The target was the bacterial small ribosomal subunit protein uS17.

Target sequence: MKNENNKKIGDEVRRSAGNKRVLFGVVVSDKMKNTVVVEVNRLVKHPKYQKYFRVTKRYKADNPGNTKKVGDKVEMEECRPISKDKKFRITNS

Starting antibody Fv, numbered sequentially along each chain: VH: EVQLVQSGAEVKKPGASVKVSCKASGYRLLLYDMHWVRQAPGQGLEWIGGIDPLYRTTKYRRKFQGRVTMTADTSTSTVYMELSSLRSEDTAVYYCTRTLRPNPNSGLGYWGQGTLVTVSS VL: DVQVTQSPSSLSASVGDRVTITCRSSQSLLDSQGKNALSWYLHKPGKAPQLLIYGASTRASGVPDRFSGSGSGTDFTLTISSLQPEDFATYYCLQSLNGTGTFGQGTKVEIK

The predicted pose of the binder on its target:
């Protein structure tokens, strides 16, 4: 039975001033220095089936001071690439 | 500053429902779990359930399963608890409470002022 | 549901006494990160509960040093090293494993 209040999971995309993506997710790895892996879930409506499916993506985000740990909910903002695969920074304290 | 402001006291008859609101300010609702706890007169604290607004999932204590519904409205930064089929033993002060940190194991650090729900004939 | 039992249900003590309250869970409260999902609260009539300890042993900000928590797995202890007048209250432990919750029945600490 679907719950009406569960229409969105990991409401993952906003735009900040300056048109940068803002994502919400959960830290799934904190093993790297100043870097976390963040898992972002979103519900995507299948255009043909008209049914919602969960799509999961993982992103590397800058974690200055190593303050975020596995299990933490985070807000992160798209930024200029810090490294090849790291294009987000954590914005919640 | 984090604030949790609850709706006012309610008086209900047995069999009715009550919906208590908890308006959150000073933080982003999606980042923290919200829980509901009550205390009946002369009794200890009782956990009712919790809601994870990020994943829109709920967990309820077994004794309330089927009678309680918790919801979150991110646009108004408000969490609700609705309890149906009220009985006199549901008379209590109801608290909304938020985890201290964005991690569920950080304890319940912030508490609303409480809402008295009285169930009497 | 996880069961949680506090002991004692009540106690009488004088200012300056060392007070020990225990909390026992029907199952281990260690999470997948090896952290204990156990917290302690102080509650006075007419006020919202106050978080004292989380993660079994971490003191919340602003909580005096006389409050300490210990234990792991299924057995936990709250210690007040030297009871102060403002510490006469009811104390609760809460298990919070996997986003659920169970309070102990409470321990009322009264002035002797």
């Amino acid at each position: 039975m679907k719950n009406e209040n569960n229409k969105k999971i990991g409401d993952e995309v906003r735009r900040s001033a300056g048109n940068k993506r803002v994502l919400f997710g959960v830290v799934v790895s904190d093993k790297m220095k100043n870097t976390v892996v963040v898992e972002v879930n979103r519900l995507v409506k299948h255009p043909k089936y008209q049914k919602y499916f969960r799509v999961t993506k993982r992103y590397k985000a800058d974690n200055p001071g190593n303050t975020k740990k596995v299990g933490d909910k985070v807000e992160m903002e798209e930024c200029r690439p810090i490294s090849k695969d790291k294009k987000f920074r954590i914005t919640n304290s | 500053e984090v604030q949790l402001v609850q709706s006012g006291a309610e008086v209900k008859k047995p069999g009715a429902s009550v919906k208590v609101s908890c308006k959150a300010s000073g933080y982003r609702l999606l980042l923290y779990d919200m829980h509901w706890v009550r205390q009946a007169p002369g009794q200890g604290l009782e956990w009712i359930g919790g809601i994870d607004p990020l994943y829109r999932t709920t967990k309820y204590r077994r004794k309330f399963q089927g009678r309680v519904t918790m919801t979150a409205d991110t646009s108004t930064s408000t969490v609700y608890m609705e309890l149906s089929s009220l009985r006199s033993e549901d008379t209590a002060v109801y608290y909304c409470t938020r985890t201290l940190r964005p991690n569920p194991n950080s304890g319940l650090g912030y508490w609303g002022q409480g809402t008295l729900v009285t169930v009497s004939s | 549901d996880v069961q949680v039992t506090q002991s004692p249900s009540s106690l009488s003590a004088s200012v300056g006494d060392r007070v020990t309250i225990t909390c026992r869970s029907s199952q281990s409260l260690l999470d997948s990160q090896g952290k204990n999902a156990l917290s302690w609260y102080l509650h006075k009539p007419g006020k919202a509960p106050q978080l004292l300890i989380y993660g079994a042993s971490t003191r919340a900000s602003g909580v005096p040093d006389r409050f300490s928590g210990s234990g792991s797995g299924t057995d936990f202890t709250l210690t007040i090293s030297s009871l102060q007048p403002e510490d006469f209250a009811t104390y609760y432990c809460l298990q919070s494993l996997n986003g659920t919750g169970t309070f102990g029945q409470g321990t009322k600490v009264e002035i002797k």

All structures and outcomes described here were computed, and none was backed by experiment.

## Design 1

The first design carried VH Y32S + Y55F + R56K. VH Tyr55 had rested against target Val26 and Asn41, hydrogen bonding to the latter, while VH Tyr32 grazed target Lys73 and VH Arg56 had no stable partner. The variant was predicted to bind more weakly than the starting baseline. VH Phe55 kept the packing but lacked the hydrogen bond, and VH Ser32 and Lys56 only brushed the target. The lost bond may have contributed, although no substitution was tested alone.

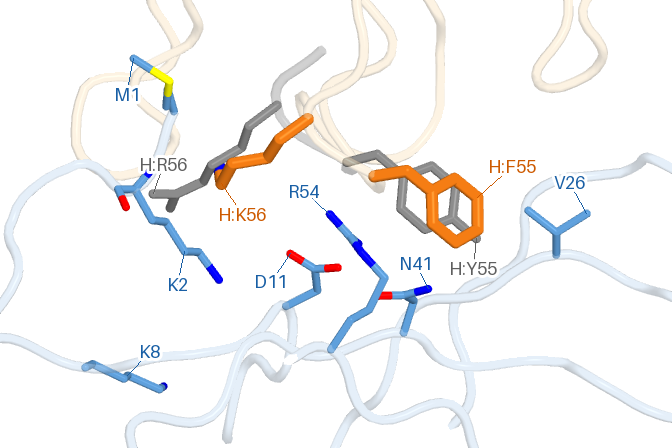
VH Y55F + R56K near target Asp11, Val26 and Asn41, with old side chains in gray, new ones in orange and target residues in blue. Only one of the repeated predictions is pictured each time, with dashes for its possible hydrogen bonds; the discussion ignores those that don't recur across predictions.

## Design 2

VH L30Y + Y55H + R56K revisited two of those positions and replaced a CDR-H1 leucine that lay against target Phe24. By the score, the result was far inferior. No reliable binding pose emerged, so its contacts could not be read. A bulkier ring beside target Phe24, or a more polar one beside Val26, may have fitted poorly.

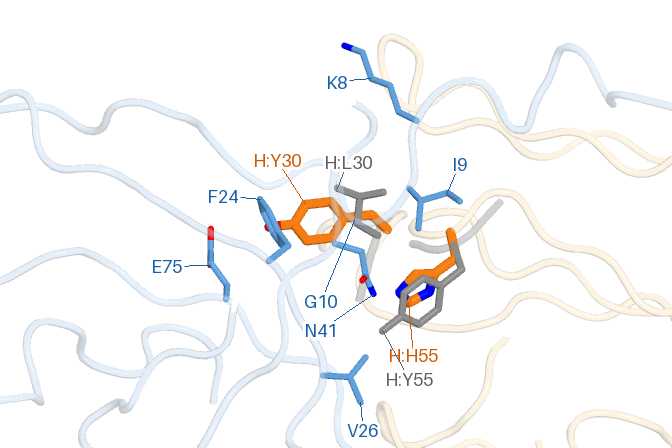
VH L30Y + Y55H superimposed on the baseline pose, near target Phe24, Val26 and Asn41.

## Design 3

VH L31K + VL Q33V altered the first CDR of each chain. VH Leu31 had nestled among target Phe24, Lys73, Val74, Glu75 and Asn92, and VL Gln33 had touched target Val70. The pair was computed to be highly unfavorable, and the antibody could not be placed with confidence. One plausible cause was the introduction of a positive charge into a closely packed site next to target Lys73.

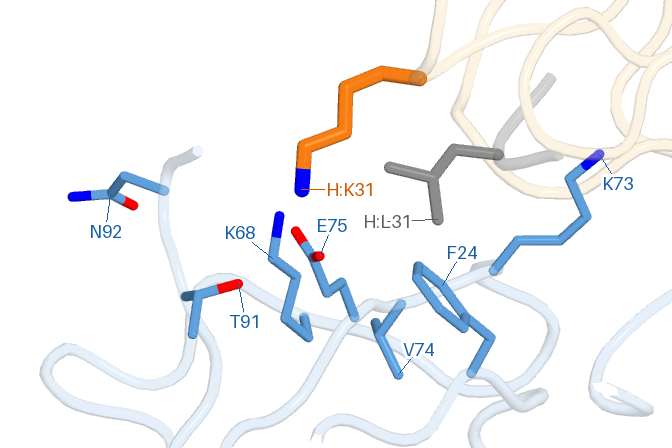
VH L31K with target Phe24, Lys73, Val74, Glu75 and Asn92.

## Design 4

Two conservative substitutions came next, VH R28K + VL Q33N. VH Arg28, in CDR-H1, had leaned on target Phe24 and formed a salt bridge with Glu75, while VL Gln33 lay against target Val70. This design was predicted to bind more tightly and became the baseline. VH Lys28 preserved the arginine's contacts, and the shorter VL Asn33 hydrogen bonded to the backbone of target Val70. That bond could explain the gain, though either substitution might have been responsible.

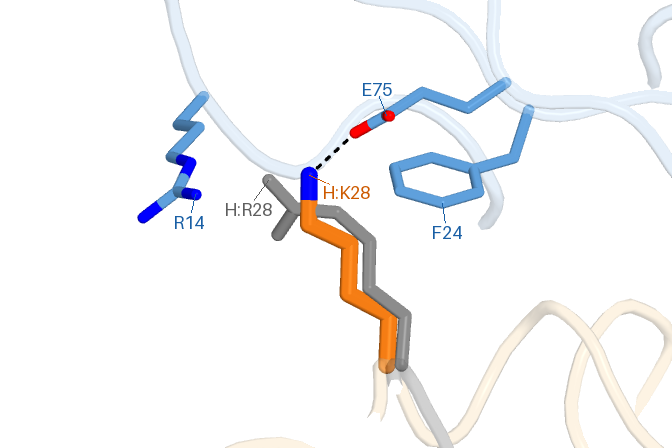
VH R28K beside target Arg14, Phe24 and Glu75.

## Design 5

Within CDR-H3, VH R101G + N103S replaced an arginine with no lasting target contact and an asparagine that hydrogen bonded to target Asp72. The design scored as inferior to the baseline. VH Ser103 scarcely reached target Asp72, and VH Gly101 found no partner. Serine was probably too short to keep the bond, although glycine may also have loosened the loop.

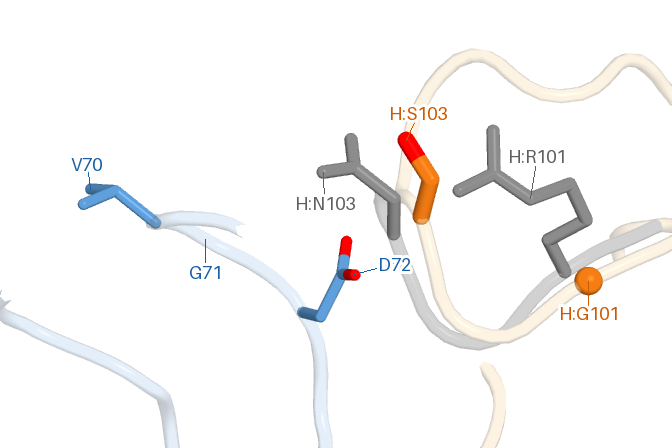
VH R101G + N103S near target Val70, Gly71 and Asp72.

## Design 6

VH K28Y + L54W + P102D spanned all three VH CDRs. VH Lys28 had contacted target Phe24 and Glu75, VH Leu54 had covered target Phe24 and Gly25, and VH Pro102 had sat against target Lys73. Much weaker binding was predicted, with no dependable pose. Tryptophan may have been too large for the surface over target Gly25, and losing the proline may have changed the shape of CDR-H3.

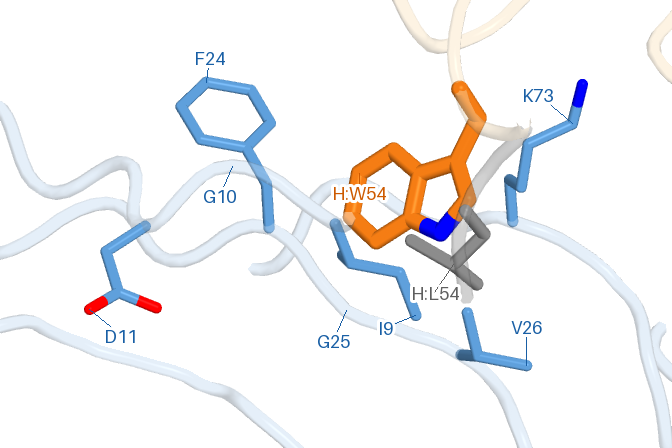
VH L54W with target Phe24, Gly25, Val26 and Lys73.

## Design 7

In VH P53D + L54R + P104T, the same leucine was replaced along with two prolines that lightly touched target Lys73 and Gly71, respectively. The combination was computed to be strongly unfavorable. The pose shifted, leaving VH Arg54 on target Phe24 alone and the other new residues without stable partners. VH Arg101 gained contacts with target Thr67 and Asp72, but VH Tyr55 lost its packing on target Asn41 and VL Asn33 its bond to target Val70. Charged residues in CDR-H2 seemed ill suited to this nonpolar patch.

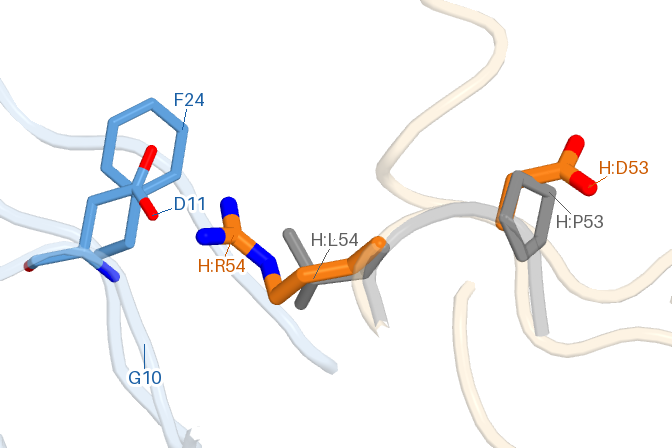
VH P53D + L54R near target Gly10, Asp11 and Phe24, with the old binder superimposed on the new pose.

## Design 8

VH K28V + R101S exchanged the lysine that paired with target Glu75 and the unengaged CDR-H3 arginine. Predicted binding was essentially unchanged, and the baseline was retained. VH Val28 still met target Phe24 without the salt bridge, while VH Ser101 made no regular contact. Unless opposing effects cancelled, both the bridge and the arginine were dispensable.

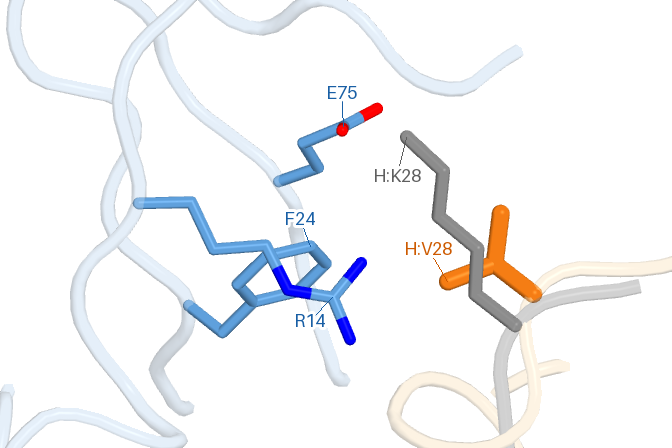
VH K28V beside target Arg14, Phe24 and Glu75.

## Design 9

The next design combined VH N103S + VH P104I + VL G101Y. VH Asn103 had bonded to target Asp72, VH Pro104 had skimmed target Gly71, and VL Gly101, in CDR-L3, had no consistent contact. The variant was expected to bind more weakly. VH Ile104 made fuller contact with target Gly71, but VH Ser103 again lost the hydrogen bond and VL Tyr101 added no interaction. The extra packing apparently did not compensate.

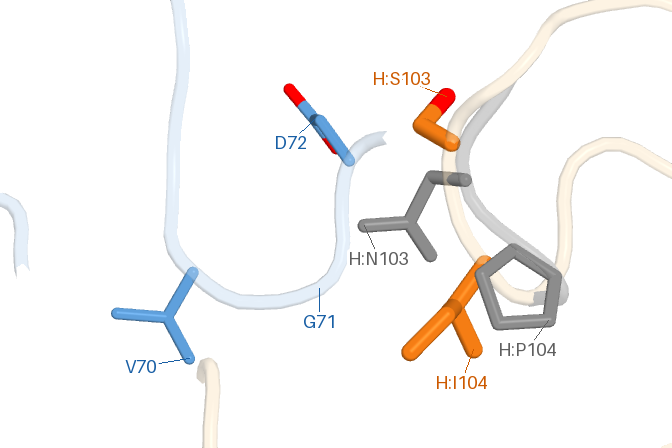
VH N103S + P104I near target Val70, Gly71 and Asp72.

## Design 10

VH K28R + VH N103S + VL A37S changed the partners of target Glu75 and Asp72, along with a CDR-L1 alanine that did not engage the target. The score rated this design inferior. VH Arg28 kept the packing and salt bridge but approached the like charge of target Arg14, and VL Ser37 remained uninvolved. VH Ser103 once more fell short of bonding to target Asp72, suggesting a cause shared with designs 5 and 9.

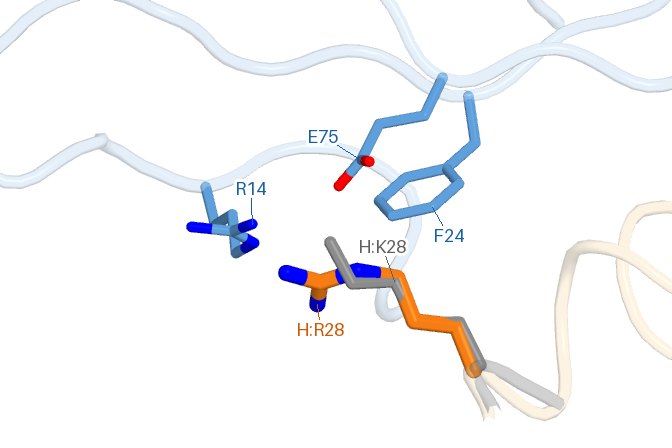
VH K28R beside target Arg14, Phe24 and Glu75.

## Design 11

VH D33Q + L54H + N103S involved a CDR-H1 salt bridge to target Lys73, the packing over target Phe24 and Gly25, and the bond to target Asp72. It was predicted to bind far more weakly and gave no trustworthy pose. The decline exceeded those of the other VH Ser103 designs, which hinted that neutralizing the aspartate or replacing the leucine with a polar ring carried a further cost.

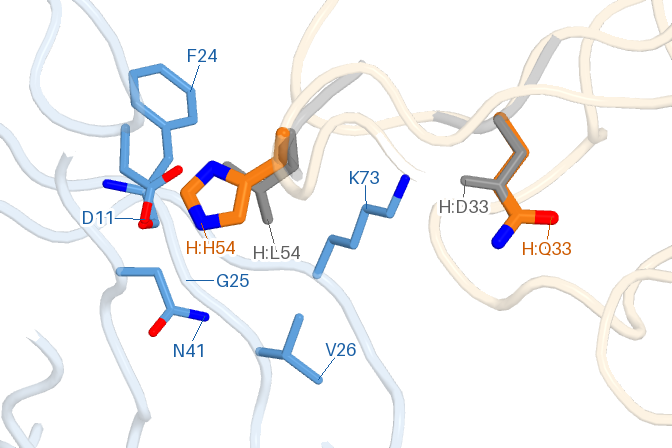
VH D33Q + L54H superimposed on the baseline pose, near target Phe24, Gly25 and Lys73.

## Design 12

VH D33S + D52Q + R101H replaced both aspartates that formed salt bridges with target Lys73, from CDR-H1 and CDR-H2, as well as the free CDR-H3 arginine. These substitutions were computed to be very unfavorable, and the binding mode became uncertain. Since design 8 had tolerated the loss of VH Arg101, removal of the negative charges around target Lys73 was the likelier explanation.

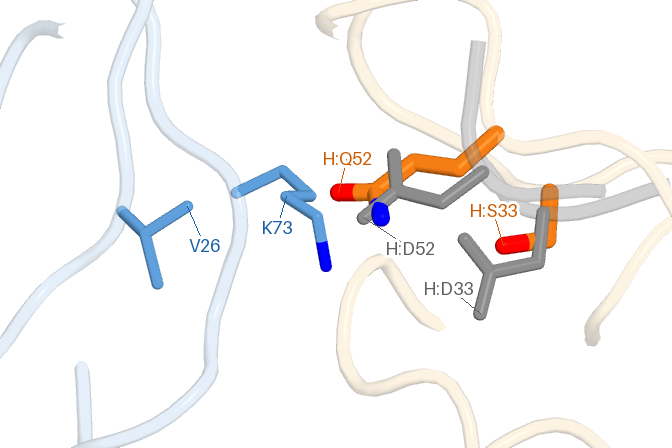
VH D33S + D52Q with target Val26 and Lys73.

## Design 13

VH Y55L + N103K was then applied. In the baseline, VH Tyr55 lay against target Val26 and Asn41 and hydrogen bonded to the backbone of target Glu39, while VH Asn103 bonded to target Asp72. Superior by the score, this design became the new baseline. VH Lys103 formed a salt bridge with target Asp72, VH Pro104 settled onto target Gly71, and VH Leu55 retained only target Asn41. A long, positive side chain probably suited the acidic target residue, although the leucine's share was not isolated.

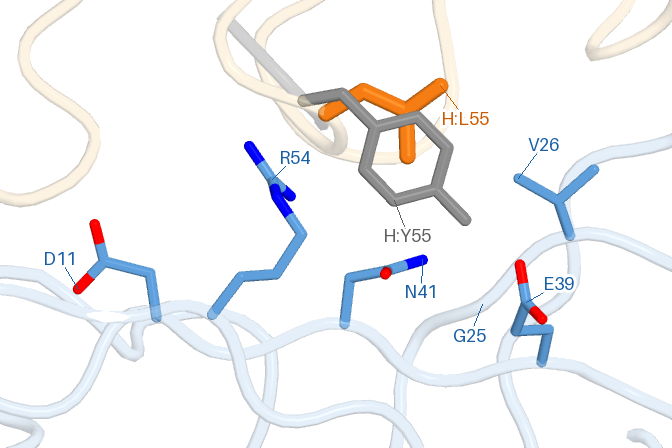
VH Y55L near target Val26, Glu39 and Asn41.

## Design 14

VH L31T + R56V + K103V introduced three β-branched residues. VH Leu31 still occupied its site between target Phe24 and Asn92, and VH Lys103 paired with target Asp72. VH Arg56 by now touched target Ile9 and Leu43, bonded to the Ile9 backbone and formed a salt bridge with Glu12. Predicted binding was much weaker, and no pose could be assigned reliably. The loss of two salt bridges, of the leucine's packing, or of both could have accounted for this.

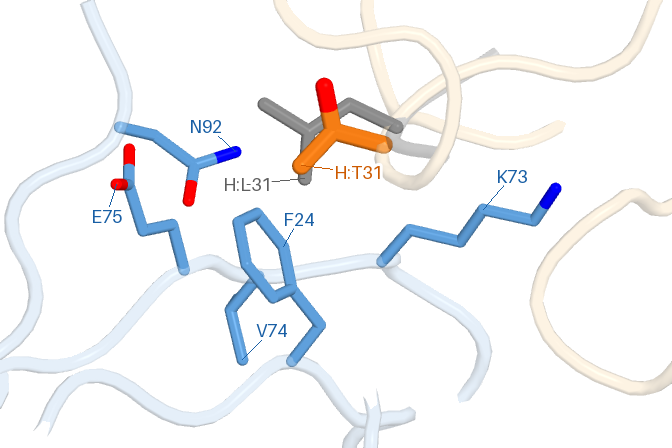
VH L31T with target Phe24, Lys73, Val74, Glu75 and Asn92.

## Design 15

VH Y32F + VH G107P + VL G101P altered a tyrosine that grazed target Lys73 and two glycines, in CDR-H3 and CDR-L3, with no persistent target contact. The design was predicted to bind more tightly and replaced the baseline. The contacts did not explain why: VH Phe32 remained marginal, neither proline engaged the target, and VH Leu31 lost contact with target Glu75. The prolines may have stiffened the loops in a suitable conformation.

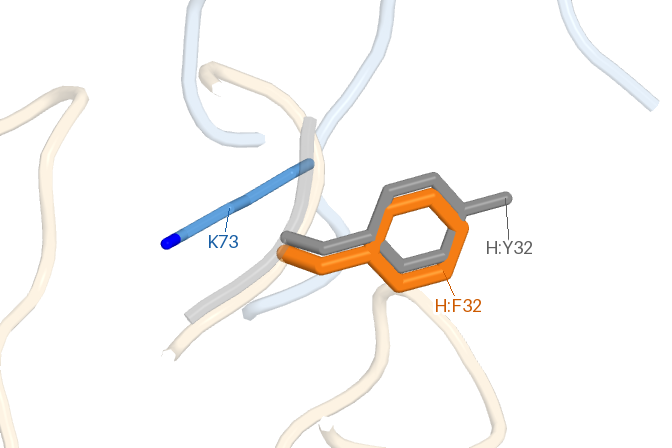
VH Y32F beside target Lys73.

## Preferences of the target

Design 15 was the best overall, far superior to the start by the score and with a confidently predicted interface. It carried VH R28K + Y32F + Y55L + N103K + G107P and VL Q33N + G101P.

Final sequence: VH: EVQLVQSGAEVKKPGASVKVSCKASGYKLLLFDMHWVRQAPGQGLEWIGGIDPLLRTTKYRRKFQGRVTMTADTSTSTVYMELSSLRSEDTAVYYCTRTLRPKPNSPLGYWGQGTLVTVSS VL: DVQVTQSPSSLSASVGDRVTITCRSSQSLLDSNGKNALSWYLHKPGKAPQLLIYGASTRASGVPDRFSGSGSGTDFTLTISSLQPEDFATYYCLQSLNGTPTFGQGTKVEIK

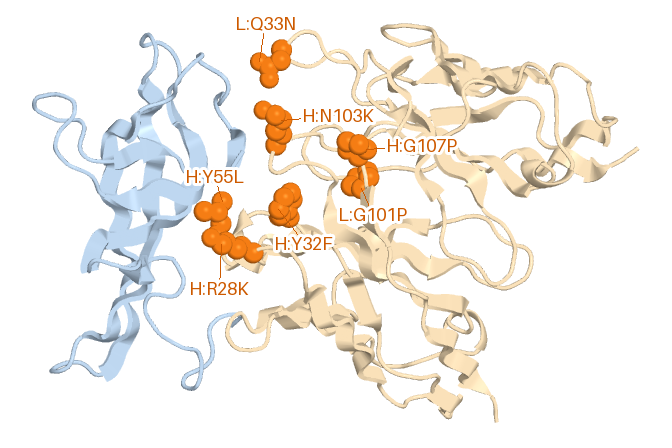
The final complex, with the target in pale blue, the binder in pale orange and side chains that differ from the start as orange spheres.

The predictions favored a binder organized around target Phe24 and Lys73. VH Leu30, Leu31 and Leu54 supplied medium-sized hydrophobic side chains against the phenylalanine, while VH Asp33 and Asp52 paired with the lysine and VH Pro102 bonded to it backbone to backbone. Around this core, positive side chains met acidic ones: VH Lys103 reached target Asp72, and VH Arg56 reached target Asp11 and Glu12. VH position 28 appeared to accept lysine or valine against target Phe24, and VH position 55 accommodated leucine, which ended on target Val26. Prolines at VH 107 and VL 101 were compatible with tighter predicted binding.

The predictions disfavored designs that put bulky, polar or charged residues in place of the three core leucines, neutralized the aspartates facing target Lys73, or shortened VH position 103 to serine. Because substitutions always came in groups, these preferences were inferred from recurring patterns.